The surface covered by the binder was a largely nonpolar helical face, with an acidic residue at one end and a loop alongside, on a response regulatory domain-containing protein from unclassified Betaproteobacteria. The binder was a nanobody (VHH). Every structure and outcome described here reflects a computational prediction of the interface, and none was measured in a laboratory.

Target sequence: MATNILVVDDNPDLGLTLKLALELEGYAAEIATTGTEALARQRQNPAHVVITDIFMPDSDGFELIGTVKREFPATRIIVMSGGGQKLKRDYLSSAELMGVDATLQKPFEIGDLLKVLKSF

Starting nanobody sequence: EVQLVESGGGLVQPGGSLRLSCVGSGRISDYAITGWYRQAPGQEPEFLARILANGETDYADSVKGRFTISRDLAKSTVYLQMDYLKPEDTAVYYCNAWYLRNIQEAWGQGTQVTVSS

In silico complex, binder last:
Amino acid sequence: MATNILVVDDNPDLGLTLKLALELEGYAAEIATTGTEALARQRQNPAHVVITDIFMPDSDGFELIGTVKREFPATRIIVMSGGGQKLKRDYLSSAELMGVDATLQKPFEIGDLLKVLKSF
Amino acid sequence: EVQLVESGGGLVQPGGSLRLSCVGSGRISDYAITGWYRQAPGQEPEFLARILANGETDYADSVKGRFTISRDLAKSTVYLQMDYLKPEDTAVYYCNAWYLRNIQEAWGQGTQVTVSS
């Protein structure tokens, strides 16, 4: 069975780009643009890995992380975050304290994501 | 640094046709998505069409049936064929792409399309 991945980002083109890049590498990937959609998809078909942005305008990324860790303890979580020095750095550090499996700073090379995925 | 360059804009009469071209410094296979947007003064950019790496296309309802996106892999060029042009199509047209390697967006500088009698 192929590793299935759920990508969560409010920018649908970023999500689609990441889905296509992952599929070229042999992963199955689906996209959600809100935390609510992400949880609905995760409950319907649990992903092996959730890759999520912390900052989504209509969703709390930390709430998504907490819920996924609680309801799906086997699911690996990778957090990605865009620029913004102080505030975004503080939130990424908070995600690390929540015990997520990896963090990535946007923009990132697909190779860096692949290294993380292969390390699981 | 990857850059996108649009060409093919100009002045055309209502009912006429234009073909826009978008060329990047990389190969077209390096792009997950290539698309076209337009912006009239004082308005938000409007999505028009996109073509995915796998060849799938998607169009805004406002241009479906009149605009066609295509690509030439050998020339690493994406085209927007615009038929039955109306004065409302007057805008600056932008090429946009998302790169697979670094999951990053790029925009061209824009090309002016003017539809006027």

Residues were numbered sequentially along each chain, without an antibody numbering scheme. In the starting model, the nanobody's CDR1 placed A32 against target T17 and L20, and I33 against target D13 and L16. In CDR2, R50 formed a salt bridge with target D13, and L52 rested on target L16. CDR3 set W98 against target N11, D13, L14 and T17, and L100 against target L20, A21 and L24, while R101 and I103 lay toward the loop side of the site. Each variant was made from, and compared with, the best design so far. Substitutions always refer to the nanobody.

The predicted verdict on I103→L was essentially unchanged binding. In CDR3, isoleucine had contacted target L14, T17 and L18. Leucine kept T17 and L18 but exchanged L14 for F108 and I110, apparently trading one nonpolar contact surface for a comparable one. The starting design was retained.

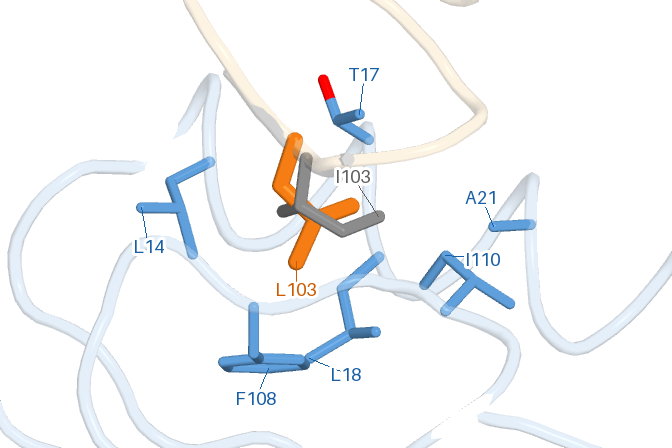
I103→L beside target L14, T17, L18, A21, F108 and I110, with the old side chain gray, the new one orange and target residues blue, as in all close-ups. Only one of the repeated predictions is pictured each time, with dashes for its possible hydrogen bonds; the description keeps to bonds found in a majority of the models.

For Y99→F + R101→T, both in CDR3, modelled binding held steady. Either aromatic residue at 99 only grazed target T17. Residue 101 kept its hydrogen bond to target I110, which joined backbone to backbone and so did not require arginine. Neither substitution was carried forward.

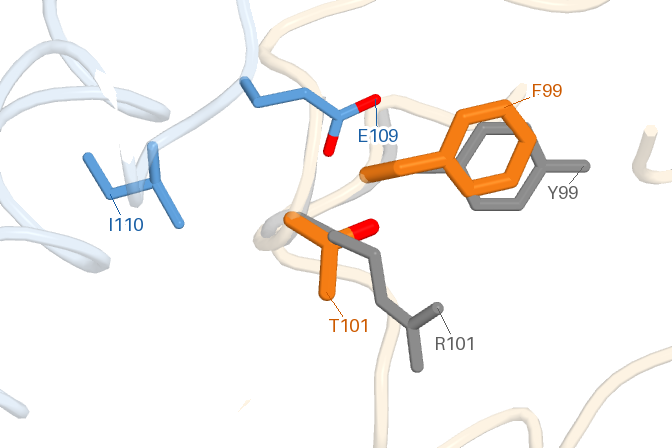
Y99→F + R101→T, shown with target E109 and I110.

N102→L was predicted to be about neutral for binding. This CDR3 asparagine had only brushed target P107, F108 and E109, whereas leucine packed against F108 and E109, and the neighboring I103 gained a backbone hydrogen bond to F108. However, nanobody W98 lost target N11, and I103 lost target L14 and T17. The gains and losses may have cancelled, and N102 was kept.

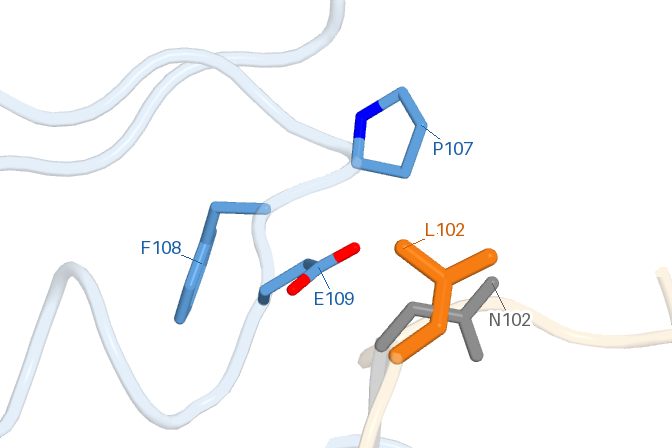
N102→L, shown with target P107, F108 and E109.

Introducing I33→R + Y99→N gave far looser predicted binding, and the nanobody could no longer be placed reliably on the target. I33 in CDR1 had packed against target D13 and L16, while Y99 in CDR3 had made little contact. A long, charged side chain at the more engaged position was a plausible cause, despite the nearby acidic D13, but the two effects were not separated. The pair was discarded.

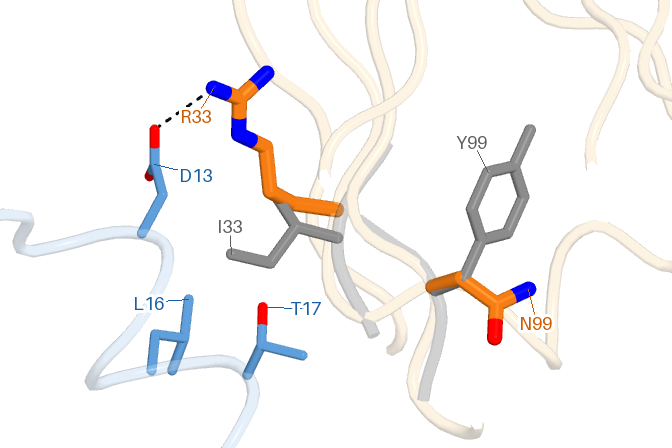
I33→R + Y99→N, shown with target D13, L16 and T17.

In the I33→W + N102→Y variant, computed recognition of the target was poorer. Tryptophan kept the contacts with target D13 and L16 and added a hydrogen bond to T17, while tyrosine packed on target E109. Nanobody R50 gained target L16, and I103 gained a backbone hydrogen bond to target F108. Against this, W98 lost target N11, L100 lost target L20, and I103 lost target T17. The bulkier residues may have displaced CDR3 from the helix, although neither could be blamed individually, and neither was kept.

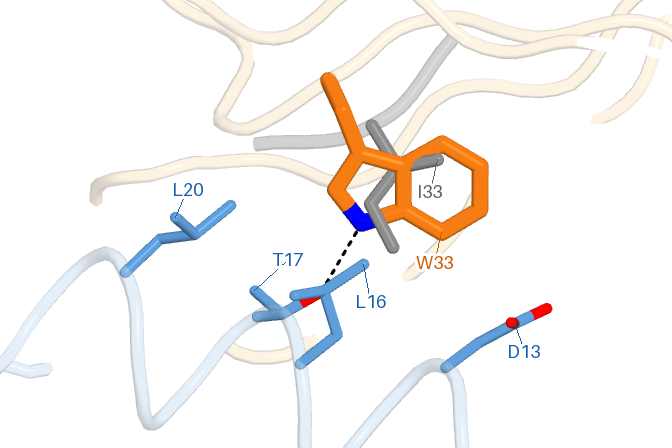
I33→W, shown with target D13, L16, T17 and L20.

The D58→N variant looked, in the prediction, like neither a better nor a worse binder than the best design so far. This CDR2 position made no consistent contact with the target as either residue, which probably explained why removing its charge mattered little. The starting design remained in place.

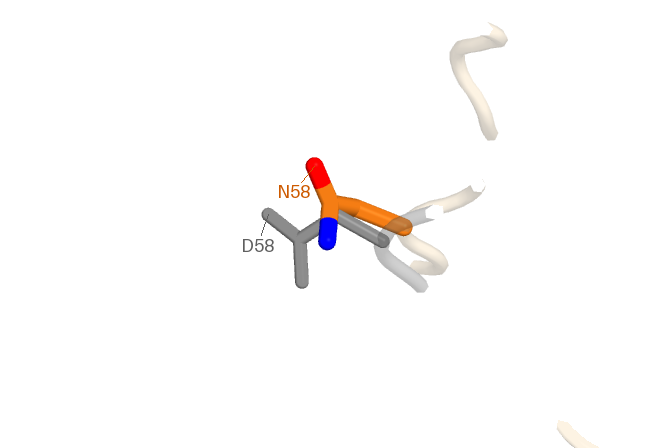
D58→N, with no target residue near enough to be drawn.

The verdict on L100→D was greatly reduced predicted binding, with no dependable model of the complex. The CDR3 leucine had covered a nonpolar patch formed by target L20, A21 and L24. Aspartate would offer less hydrophobic surface and would have to shed water from its carboxylate without a compensating partner. This single substitution suggested that the patch was central to the interface, and L100 was retained.

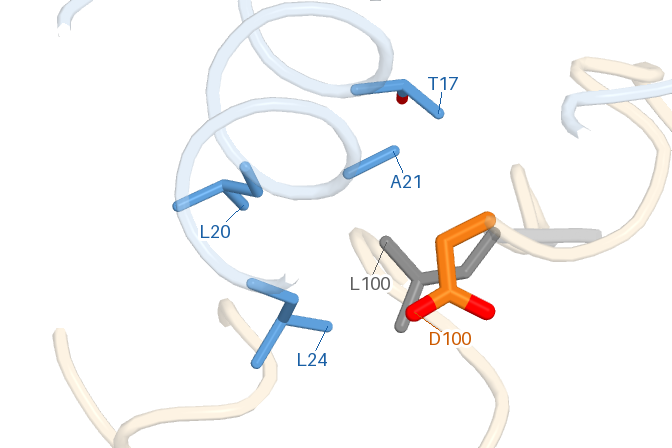
L100→D, shown with target T17, L20, A21 and L24.

For I33→F, predicted binding was higher. Phenylalanine contacted the same target residues as isoleucine, D13 and L16, so no new partner explained the gain. Its flat, nonpolar ring may have filled the space between them more completely. This variant became the best design so far.

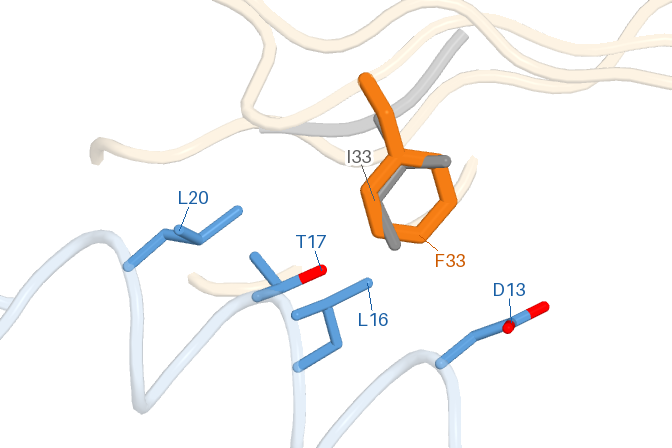
I33→F, shown with target D13, L16, T17 and L20.

A53→Y + I103→L was predicted to be beneficial for binding. Alanine in CDR2 had made no lasting contact, whereas tyrosine reached target L20 and L24, extending coverage of the patch beside nanobody L100. In this background I103 had touched target L14, T17, L18 and F108, and leucine kept only L18 and F108. Because I103→L had been neutral earlier, the tyrosine was the likelier contributor, but it was not tested alone. Both substitutions were carried forward.

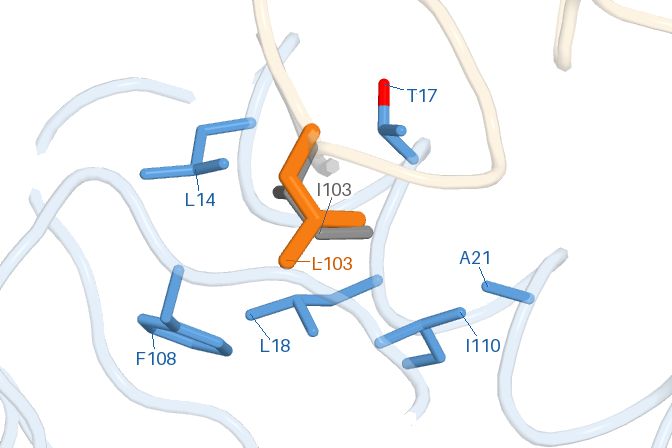
I103→L, shown with target L14, T17, L18, A21, F108 and I110.

Introducing F33→Y + R101→E led to looser binding in the model. Tyrosine still packed on target D13 and L16 and formed a hydrogen bond to D13, but the nanobody's framework residue Y37 lost its own hydrogen bond to that aspartate. R101 had by now formed a salt bridge with target E109. Glutamate replaced this with neighboring like charges, while preserving the backbone bond to target I110. Either change could have been costly, and the pair was not adopted.

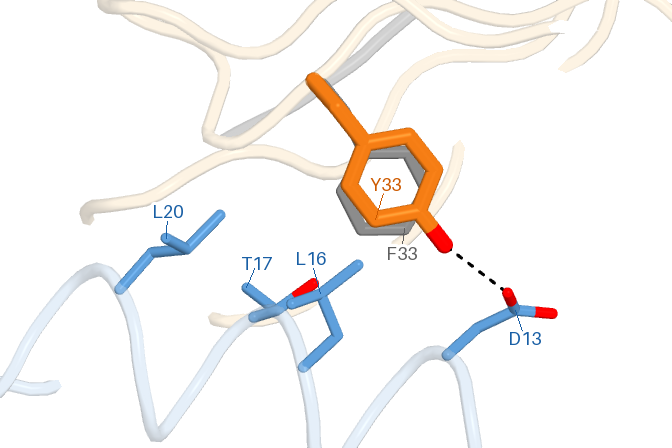
F33→Y, shown with target D13, L16, T17 and L20.

In the L103→V variant, predicted recognition of the target was weaker. Leucine had packed on target L18 and F108. Valine touched L14, T17, L18 and I110 but not F108, and nanobody A32 lost its contact with target L20. The shorter side chain may have failed to span the gap between helix and loop, shifting the nanobody as it settled. L103 was retained.

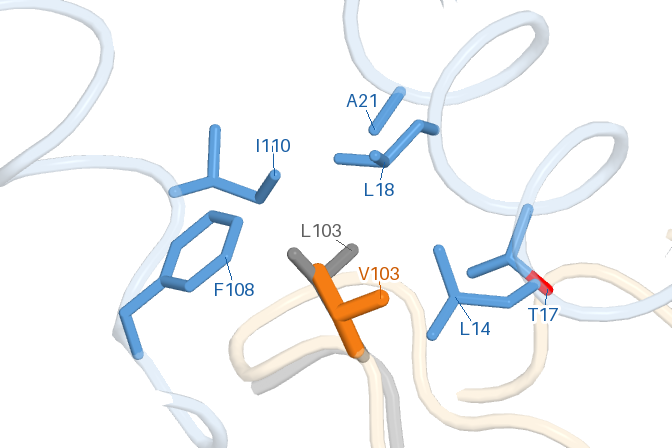
L103→V, shown with target L14, T17, L18, A21, F108 and I110.

The A32→K + L52→D variant looked like a much worse binder in the prediction, which yielded no trustworthy binding arrangement. A32 in CDR1 had sat against target T17 and L20, and L52 in CDR2 now also rested on L20. Both substitutions brought charge to this nonpolar surface, and lysine probably needed more room than alanine had occupied. Their separate contributions were unknown, and both were rejected.

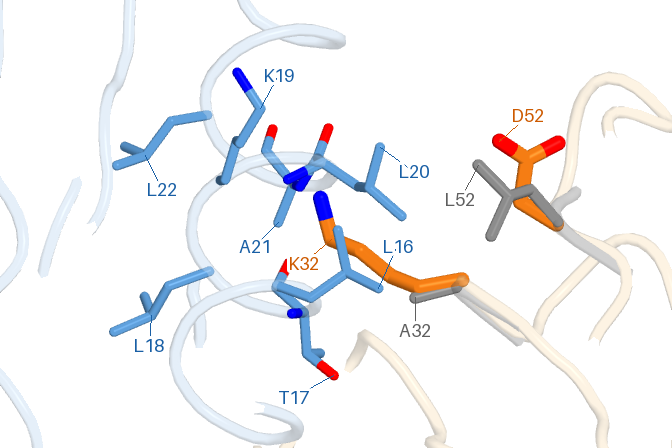
A32→K + L52→D laid onto the earlier design's pose, with target L16, T17, L18, K19, L20, A21 and L22.

The computed verdict on Y53→M was little change in binding. Methionine gave up the tyrosine's contact with target L20 but kept L24. This suggested that the position needed no aromatic ring, provided that a sizeable hydrophobic side chain reached L24. Y53 stayed.

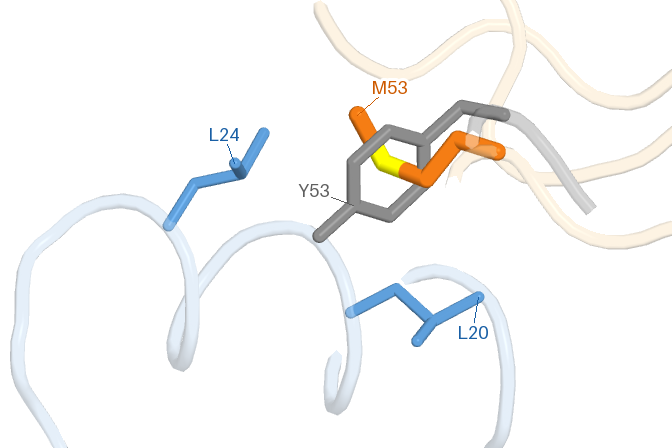
Y53→M, shown with target L20 and L24.

For F33→I + Q104→R, modelled binding was lower. Residue 33 still contacted target D13 and L16, and residue 104 in CDR3 still packed on target P107. Nanobody L103 gained target T17 and I110, while R50 lost target L16. The decline was consistent with undoing the earlier gain from phenylalanine, although a cost from arginine could not be excluded. Neither substitution was kept.

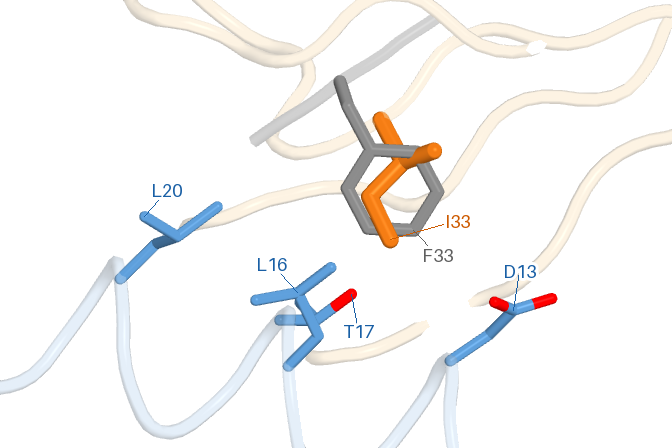
F33→I, shown with target D13, L16, T17 and L20.

R50→L + L100→I was predicted to be strongly detrimental to binding. Leucine at 50 could not form the salt bridge with target D13 and scarcely reached L16. Isoleucine at 100, branched closer to the backbone than leucine, kept target A21 but lost L20 and L24. Contacts therefore thinned at both ends of the helical face, and the loss could not be assigned to either substitution alone. The pair was dropped.

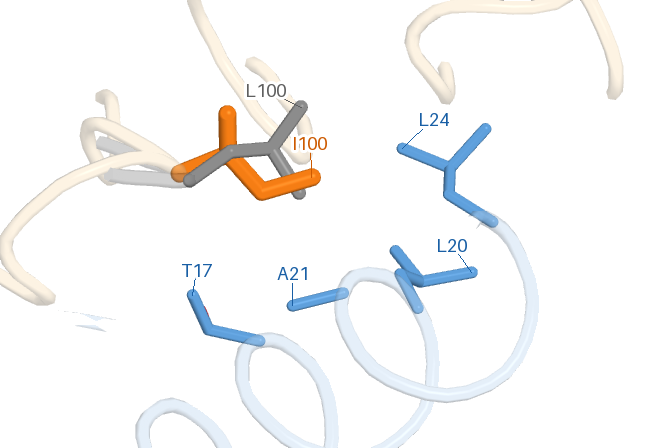
L100→I, shown with target T17, L20, A21 and L24.

Introducing R50→H resulted in looser predicted binding. Histidine, shorter than arginine and mostly uncharged at neutral pH, made no salt bridge with target D13 and only skimmed L16. This isolated change pointed to a need for arginine's reach and positive charge, and R50 was retained.

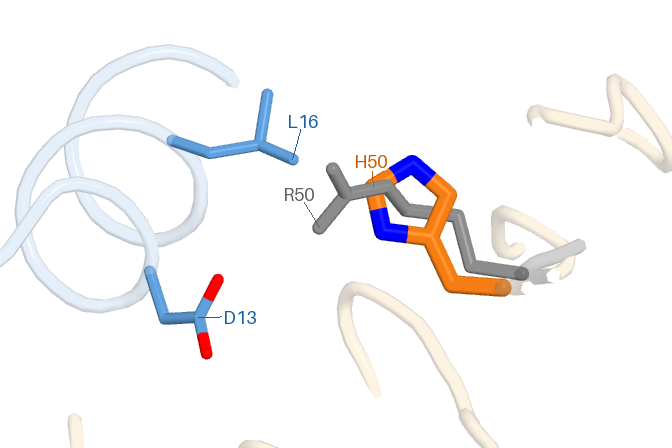
R50→H, shown with target D13 and L16.

In the Y99→D + R101→E variant, predicted recognition of the target was better. Residue 99 remained marginal to target T17. Glutamate at 101 again exchanged the salt bridge with target E109 for like charges in proximity, and kept the backbone bond to I110. Nanobody L103 gained contact with target I110, but the contacts did not clearly explain the improvement. The result suggested that the E109 salt bridge was dispensable, and that tyrosine at 33 may have been the larger problem in the earlier pairing with E101. Both substitutions were kept.

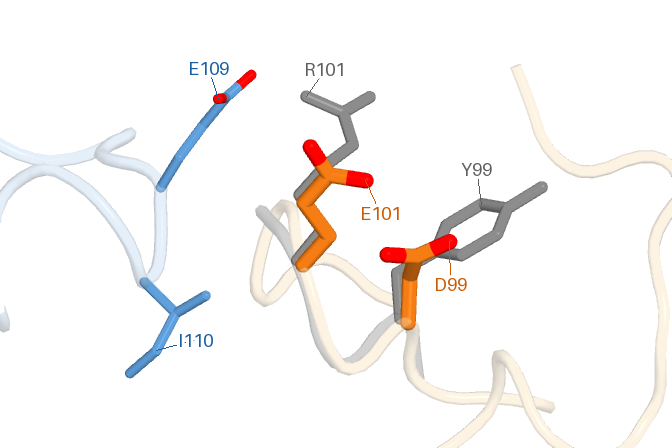
Y99→D + R101→E, shown with target E109 and I110.

This variant was the best design overall, carrying I33→F + A53→Y + Y99→D + R101→E + I103→L. It was predicted to bind far better than the starting nanobody, and its interface was modelled with confidence.

Final nanobody sequence: EVQLVESGGGLVQPGGSLRLSCVGSGRISDYAFTGWYRQAPGQEPEFLARILYNGETDYADSVKGRFTISRDLAKSTVYLQMDYLKPEDTAVYYCNAWDLENLQEAWGQGTQVTVSS

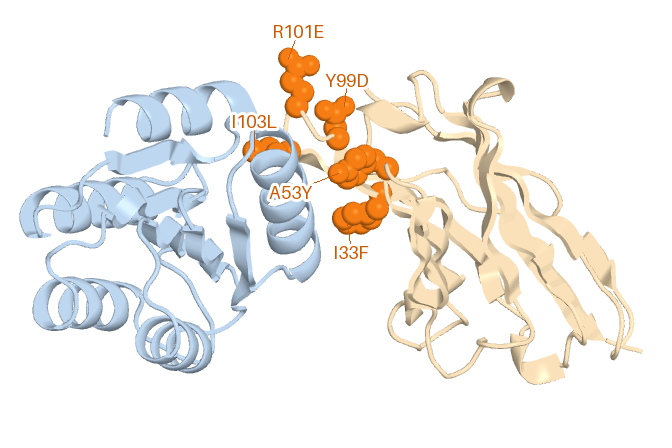
The whole final complex, with the target pale blue, the nanobody pale orange and side chains that differ from the start shown as orange spheres.

Taken together, the predictions favored hydrophobic coverage of the target helix, with polar partners for target D13. That aspartate paired with nanobody R50 and Y37, and every variant lacking R50 fared worse. Phenylalanine was the preferred residue at nanobody position 33, against target D13 and L16, beside W98, which was never varied. The target patch of L20, A21 and L24 favored leucine at nanobody position 100, supported by A32, L52 and a large hydrophobic residue such as tyrosine or methionine at 53. At nanobody position 103, leucine or isoleucine could span target L18 and F108, whereas valine appeared too short.

On the target's loop side, nanobody residue 101 bonded to I110 through its backbone and accepted varied side chains, and the lightly engaged position 99 could also carry a charge. The predictions argued against placing charge on the nonpolar patch, and variants with arginine, tryptophan or tyrosine at 33 all did worse, though each carried a second substitution. An added hydrogen bond or a longer list of contacts did not by itself signal better predicted binding.